# Side-chain swaps in a minibinder against an ester cyclase

A protein surface that mixes nonpolar side chains with charged groups and exposed backbone poses a double problem: a binder must cover the greasy parts while compensating the polar ones for the water they lose. Such a site, on an ester cyclase from Alphaproteobacteria, was the target of a 75-residue helical minibinder.

Target sequence: MSAEAAKAVVRRFYTELFRDLALAEECISPDYVDHNNADAGHGPNVLRSHVAALLHTFPDFTIETEDILAEGDRVVTRVSGRGTHAGTWMQIEPTGSVIHVKGINIDRVSNWRIVEHWGEADTVGMLIQMGVAPFSGRAIGEPPTPW

Starting binder: GRKEEVAEYLKAFEKLAKIYADKPRIGEMFEQLVKIAKAMLKSPDEDLDYWERKLLASYQELDTALREFEAELQR

Structure prediction before any mutation:
Amino acid sequence: MSAEAAKAVVRRFYTELFRDLALAEECISPDYVDHNNADAGHGPNVLRSHVAALLHTFPDFTIETEDILAEGDRVVTRVSGRGTHAGTWMQIEPTGSVIHVKGINIDRVSNWRIVEHWGEADTVGMLIQMGVAPFSGRAIGEPPTPW
Amino acid sequence: GRKEEVAEYLKAFEKLAKIYADKPRIGEMFEQLVKIAKAMLKSPDEDLDYWERKLLASYQELDTALREFEAELQR
Repeated sequence: MSAEAAKAVVRRFYTELFRDLALAEECISPDYVDHNNADAGHGPNVLRSHVAALLHTFPDFTIETEDILAEGDRVVTRVSGRGTHAGTWMQIEPTGSVIHVKGINIDRVSNWRIVEHWGEADTVGMLIQMGVAPFSGRAIGEPPTPW
Repeated sequence: GRKEEVAEYLKAFEKLAKIYADKPRIGEMFEQLVKIAKAMLKSPDEDLDYWERKLLASYQELDTALREFEAELQR
């Protein structure tokens, strides 16, 4: 499978994930492993459960793909996420804050489905934005540059 | 500027240290960030690179601890 085909699989996944949770079964291998949560088992149910928890916390969560790159069967995606903190997360009760998060994902694609996932997101930055609540709908903003 | 951003982060660090007071590792790490942020705000501009490196190192340690904590909650 070409790098361009792998990119198309991953681009569709991130573009449509939070609007159609059934998409997990279309794009995710039965052998799928999330290396950020390897103890959760394998397959599409791992991702579906994670997304359901995310949408419980941030019902309006959206994700934008900033860059997408591929080499061989691995796709690197730089993403920006946004959501309103409306559910308990990390033992923090809903703050109503608008949260902005940046992340990097690496996904390996085989047989037109995502088989492995590595991801990093700025969890500390999310908590910092929640920690200044009630912040009248204003986020702290993006992480400072240059740190 | 750098100090203005740290001052906003300090507010969050103090609140989060209280929220996680019953989680000793996480609470202590936010308290460490509070101490570093306060020291940075009191320091002359020539020392800010040193304090920024300390802040970054503590931030990275906390990020690791928080990923472990989040994983525990999902089990």

A script chose the swaps and made each variant from the template, meaning the best design so far. All structures and binding changes were computed, and none was measured in the laboratory. Swapped residues always belong to the binder.

## Y20→F

The starting design had no reliably modelled position on the target, so Y20, in helix 1, had no assignable partners. What Y20→F produced was essentially unaltered predicted binding. Removing the hydroxyl left the placement just as uncertain, and the template was retained.

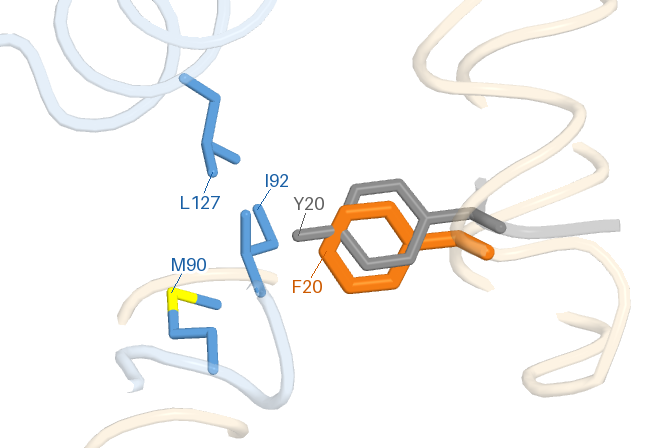
Y20→F is shown with the old side chain in gray, the new one in orange, and target residues M90, I92 and L127 in blue. Dashes in these pictures mark polar contacts in a single prediction; only those that persist from model to model count as bonds in the text.

## L73→Q

L73, in helix 3, likewise had no defined contacts. The L73→Q variant looked, in the prediction, much like the template. The glutamine found no consistent partner on the target, and the swap was set aside.

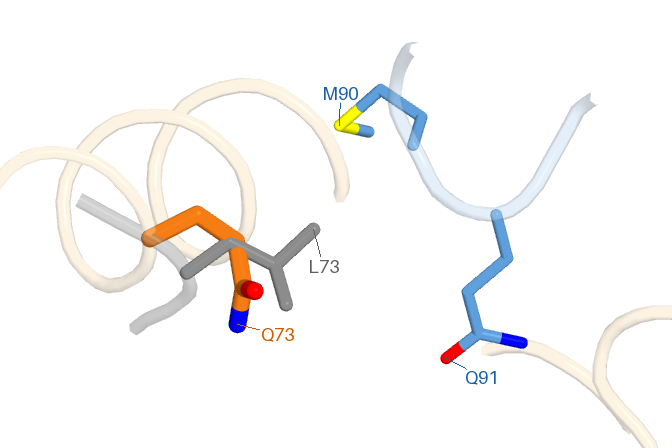
L73→Q is shown beside target M90 and Q91.

## K15→E/L62→V/T64→R/Q74→L

This variant reversed a charge in helix 1 and changed three residues in helix 3, all without established contacts. The call was a large rise in predicted binding, and the variant became the template.

The binder now took up a defined position. Its E15 lay against target V132 and its L74 against target H50, while V62 only grazed target V124 and R64 had no lasting partner. Leucine may have suited the face of the histidine ring better than a polar glutamine did, but no swap could be credited individually.

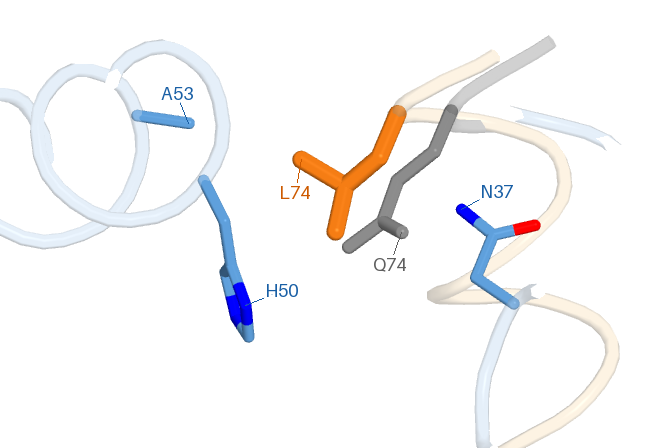
Q74→L is shown with target N37, H50 and A53.

## D22→Y

D22, in the loop after helix 1, formed a hydrogen bond with target Q91. What D22→Y produced was far weaker predicted binding, and the binder could no longer be placed with confidence. A bulky ring may have fitted this turn poorly, although that effect could not be separated from removal of the aspartate's charge and hydrogen bond.

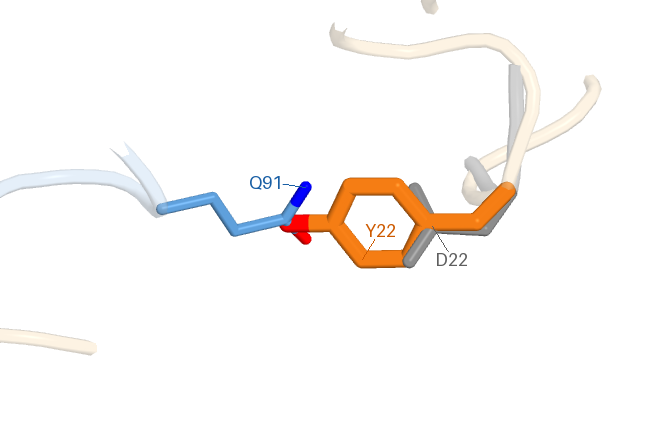
D22→Y is laid onto the template's pose beside target Q91.

## E15→M/R67→Y/A71→T/R75→S

In the template, E15 touched target V132, and R67 in helix 3 formed a salt bridge with target E120. Further along, A71 rested on target N37 and made a backbone hydrogen bond to it, while the terminal R75 hydrogen-bonded to the same asparagine and lay across target N37, D39 and A40. The variant looked like a large step backward in predicted binding, with no dependable placement. Losing the arginines near acidic target residues was a plausible cause, though the other swaps may have contributed.

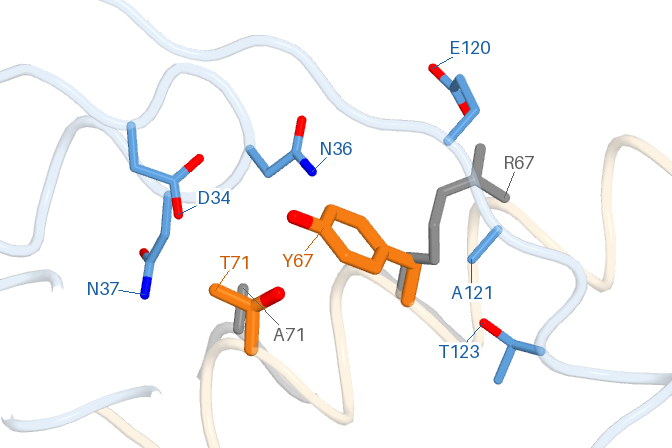
R67→Y and A71→T are laid onto the template's pose near target N36, N37, E120 and T123.

## R75→M

This swap changed only the terminal arginine, the partner of target N37, D39 and A40. Predicted binding was sharply down. Methionine kept contact with target D39 alone. Elsewhere, binder A12 and V62 gained packing, but binder L16, I19 and D22 lost their contacts with target V132, I92 and Q91, respectively. Since methionine is long but uncharged and cannot donate a side-chain hydrogen bond, arginine's polar tip probably mattered here.

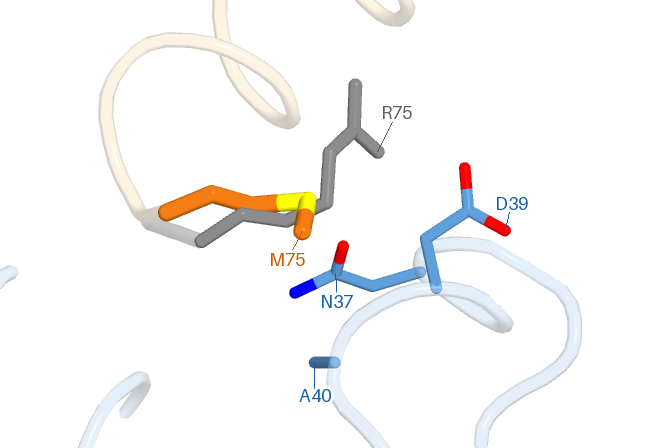
R75→M is shown with target N37, D39 and A40.

## K11→M/Y20→H/K23→I/Y59→F

K11 in helix 1 and K23 in the following loop only brushed target A133 and Q91, respectively. Y20 hydrogen-bonded to the backbone of target M90 and nestled against target M90, Q91 and L127. Y59, in helix 3, lay against target D122 and V124, with hydrogen bonds to that aspartate and the backbone of target G125.

What the four swaps produced was far weaker predicted binding, without a trustworthy arrangement of the complex. The tyrosine swaps were the likelier causes, given how closely those residues had engaged the target, but this variant could not distinguish between them.

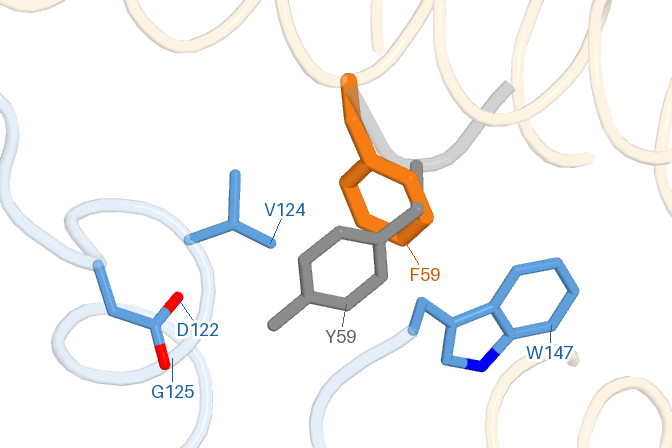
Y59→F is shown with target D122, V124, G125 and W147.

## Y20→L

Leucine replaced the ring that sat against target M90, Q91 and L127. The variant looked like a major setback in predicted binding, and its position became uncertain. Hydrophobicity alone was apparently insufficient, perhaps because leucine lacks tyrosine's reach and flat face.

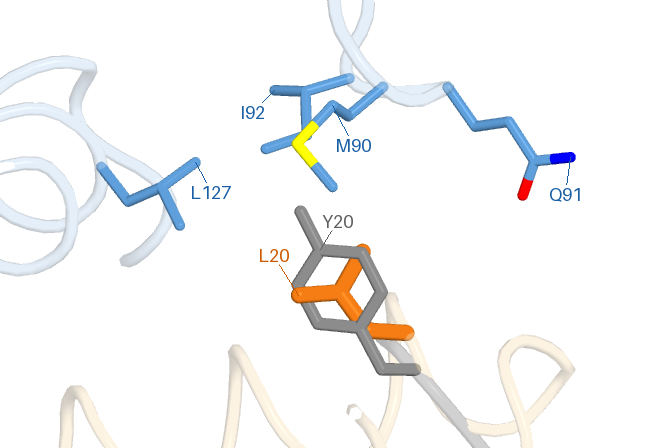
Y20→L is shown among target M90, Q91, I92 and L127.

## Y20→V

The same tyrosine, with its packing and its bond to the target M90 backbone, was next exchanged for valine. The call was a steep fall in predicted binding. No reliable complex emerged, consistent with a short, branched side chain leaving the ring's space unfilled.

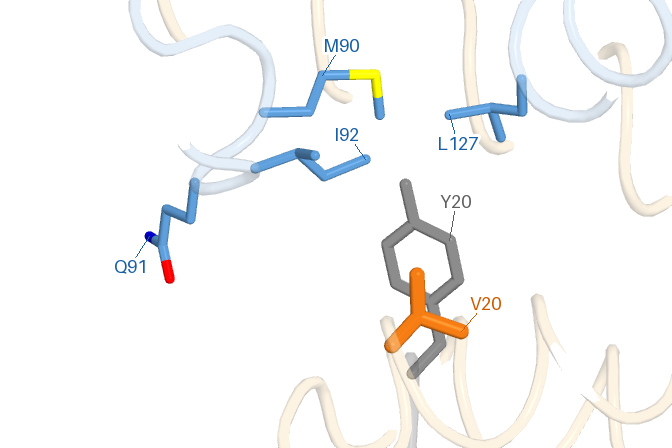
Y20→V is shown among target M90, Q91, I92 and L127.

## Y20→F on the current template

This swap removed only the hydroxyl through which Y20 bonded to the target M90 backbone. What it produced was about the same predicted binding, and the template kept its tyrosine. F20 still packed against target Q91 and L127, while binder E5 and E8 gained hydrogen bonds to target T145 and the backbone of target G137, respectively. The ring thus seemed more important than the hydroxyl, although the new bonds may have offset a loss.

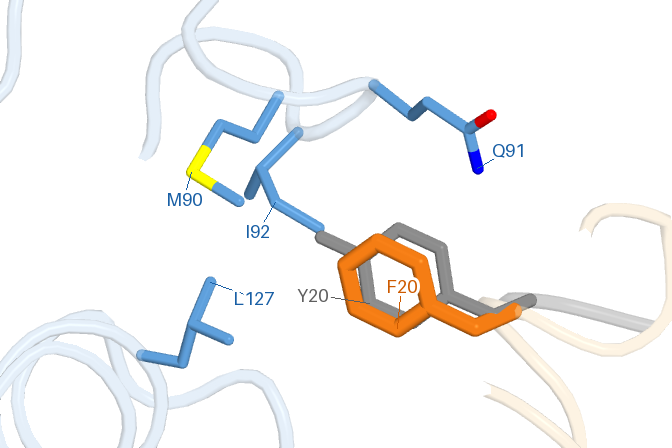
Y20→F is shown among target M90, Q91, I92 and L127.

## Y20→H

Histidine offered a different ring where tyrosine had met target M90, Q91 and L127. The variant looked far poorer in predicted binding and had no settled placement. Together, the swaps here suggested a need for a large, mostly nonpolar aromatic ring, which the smaller, polar imidazole did not meet. This swap alone could also have explained the earlier loss in the variant containing Y59→F.

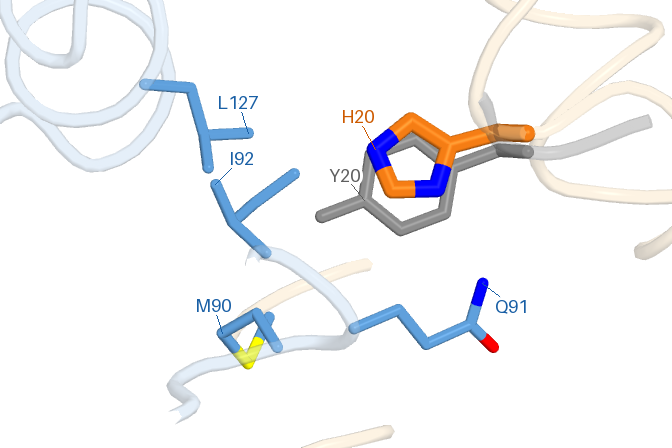
Y20→H is laid onto the template's pose among target M90, Q91, I92 and L127.

## D63→N

D63, in helix 3, packed against target T123 and V124 and hydrogen-bonded to their backbone, with its carboxylate close to that of target D122. Predicted binding was up, and D63→N was carried into the template.

Asparagine kept the backbone bonds and added a hydrogen bond to target D122. A neutral amide of similar size had probably turned repulsion into attraction. Binder V62 also settled against target V124. The gain came even though binder Y20 lost its packing on target M90 and Q91, and binder D22 its bond to the latter, so those contacts were apparently dispensable.

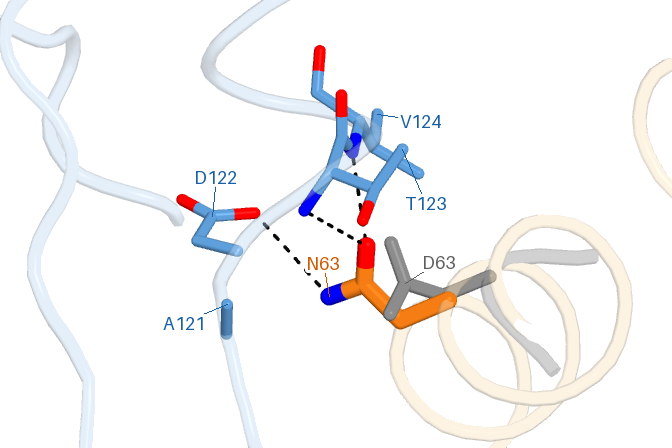
D63→N is shown with target A121, D122, T123 and V124.

## E8→R/A12→E/E15→D/L16→F

All four positions lay in helix 1. E8 touched target F135 and S136 and hydrogen-bonded to the serine, A12 met target I128, E15 met target V132, and L16 lay against target L127 and V132. What these swaps produced was much weaker predicted binding.

R8 and D15 had no persistent partners and E12 merely grazed target V132, although F16 packed against target L127, I128 and G131. Binder Y9 lost its hold on target P144 and T145. Placing a charge and a larger ring against a nonpolar patch may have shifted the helix, but individual effects were unresolved.

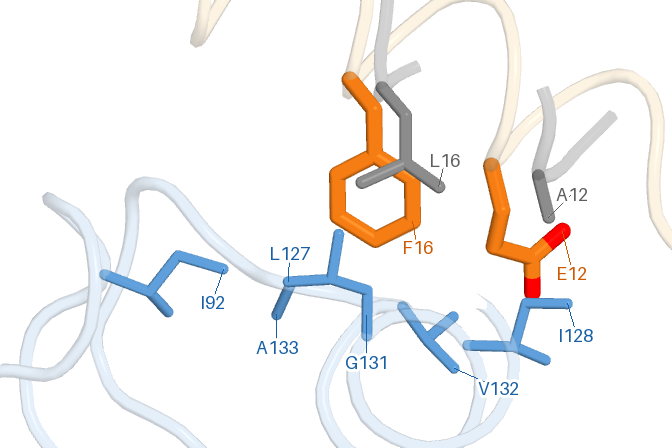
L16→F and A12→E are shown with target L127, I128, G131 and V132.

## E5→Q

E5, early in helix 1, rested against target T145 and W147. The E5→Q variant looked neutral in the prediction and was not kept. Glutamine only skimmed target P146 and W147, while binder E8 gained a salt bridge with target R138, possibly balancing the looser packing.

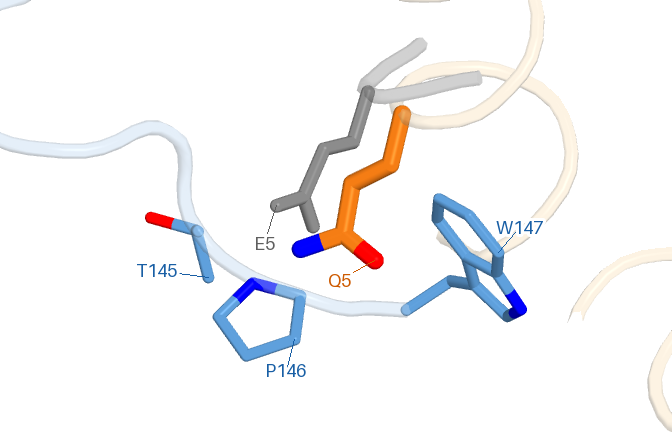
E5→Q is shown with target T145, P146 and W147.

## I26→V

I26, in helix 2, made no sustained contact with the target. The call for I26→V was a rise in predicted binding, and this variant became the template. Valine made no such contact either, and packing was lost between binder Y9 and target T145, binder F30 and target V124, and binder L56 and target W147. The contacts did not explain the gain; an adjustment between the binder's own helices was one possibility.

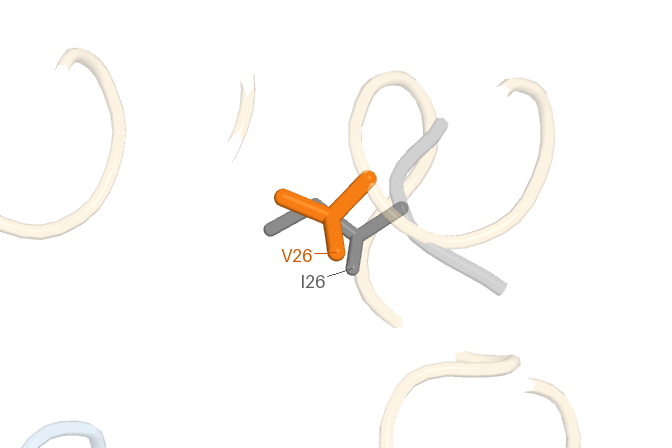
I26→V is shown with no target residue near enough to draw.

## F13→Y

F13, in helix 1, leaned on target W147. What F13→Y produced was little change in predicted binding, so phenylalanine stayed. Tyrosine met target I128 instead, binder F30 and L56 regained their contacts, and binder Y9 parted from target F135. The hydroxyl seemed to redistribute packing without a net benefit.

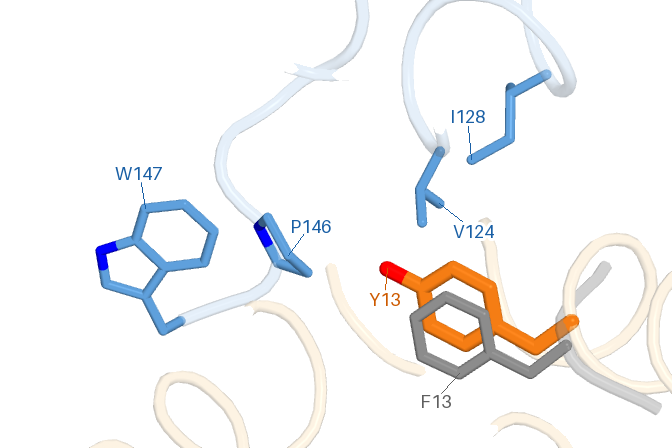
F13→Y is shown with target V124, I128, P146 and W147.

## L56→R

L56, in helix 3, made only glancing contact with target W147. The L56→R variant looked equivalent to the template in predicted binding and was not adopted. Arginine lay along the tryptophan and hydrogen-bonded to its backbone, while binder Y20 and R75 gained packing on target M90 and A40, respectively. The cost of desolvating and ordering a flexible, charged side chain may have cancelled these additions.

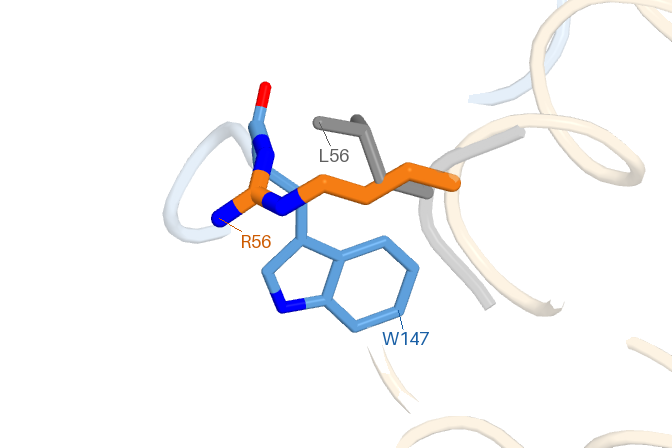
L56→R is shown beside target W147.

## G27→F

G27, in helix 2, had no regular partner on the target. With phenylalanine there, predicted binding was down. The ring found no partner either. Binder L74 gained contact with target A53, but binder Y9 lost its packing on target P144 and W147, as did binder R75 on target D39. The added bulk may have acted indirectly by disturbing the helical bundle.

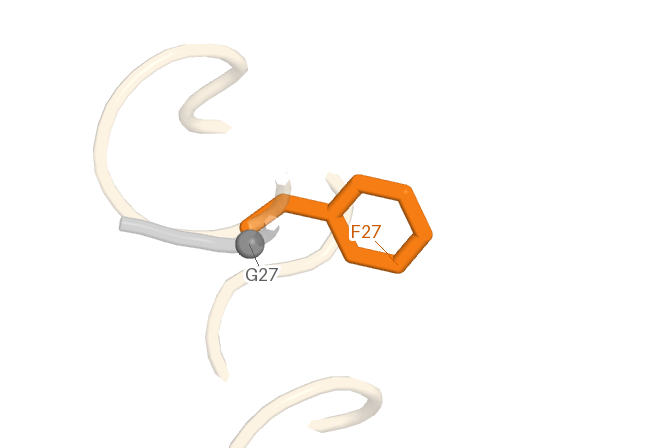
G27→F is shown with no target residue near enough to draw.

## The resulting design and the demands of the site

The best design carried K15→E/I26→V/L62→V/D63→N/T64→R/Q74→L. Its predicted binding far exceeded that of the start, and its interface was modelled with confidence.

Final binder: GRKEEVAEYLKAFEELAKIYADKPRVGEMFEQLVKIAKAMLKSPDEDLDYWERKLLASYQEVNRALREFEAELLR

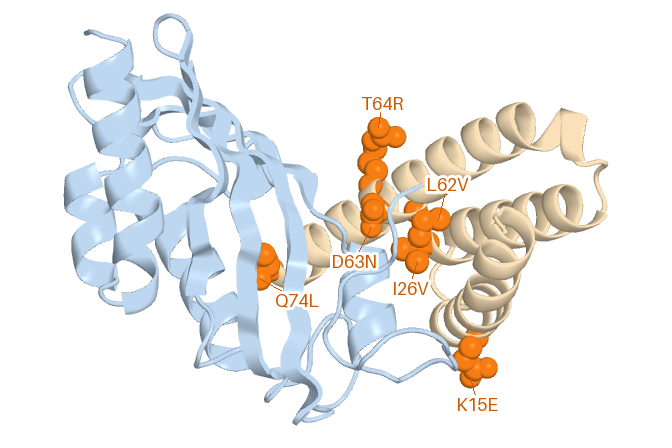
The final complex is shown with the target in pale blue, the binder in pale orange, and side chains that differ from the start as orange spheres.

The predictions favored a largely nonpolar face on helix 1. Binder V6, Y9 and F13 gathered around target W147, assisted by binder E52 and L55 from helix 3, while binder A12, L16 and I19 covered target I128, L127, I92 and V132. At binder position 20, against target L127, they favored tyrosine or phenylalanine over leucine, valine or histidine.

Helix 3 combined packing with polar recognition. Binder Y59 and N63 hydrogen-bonded to target D122 and the neighboring backbone, with a neutral amide preferred to an acid at position 63. Binder V62, L66, F69 and L73 covered the surface around target V124 and M90, binder E70 bonded to target W89, and binder L74 met target H50, although most of these residues were never varied alone. At the chain end, arginine was favored at binder position 75, beside target N37 and D39.

Away from direct contact, valine was preferred to isoleucine at binder position 26. The predictions disfavored the bulky rings tried at binder positions 22 and 27, as well as the combined changes of charge and size along helix 1, and extra contacts alone did not ensure tighter predicted binding.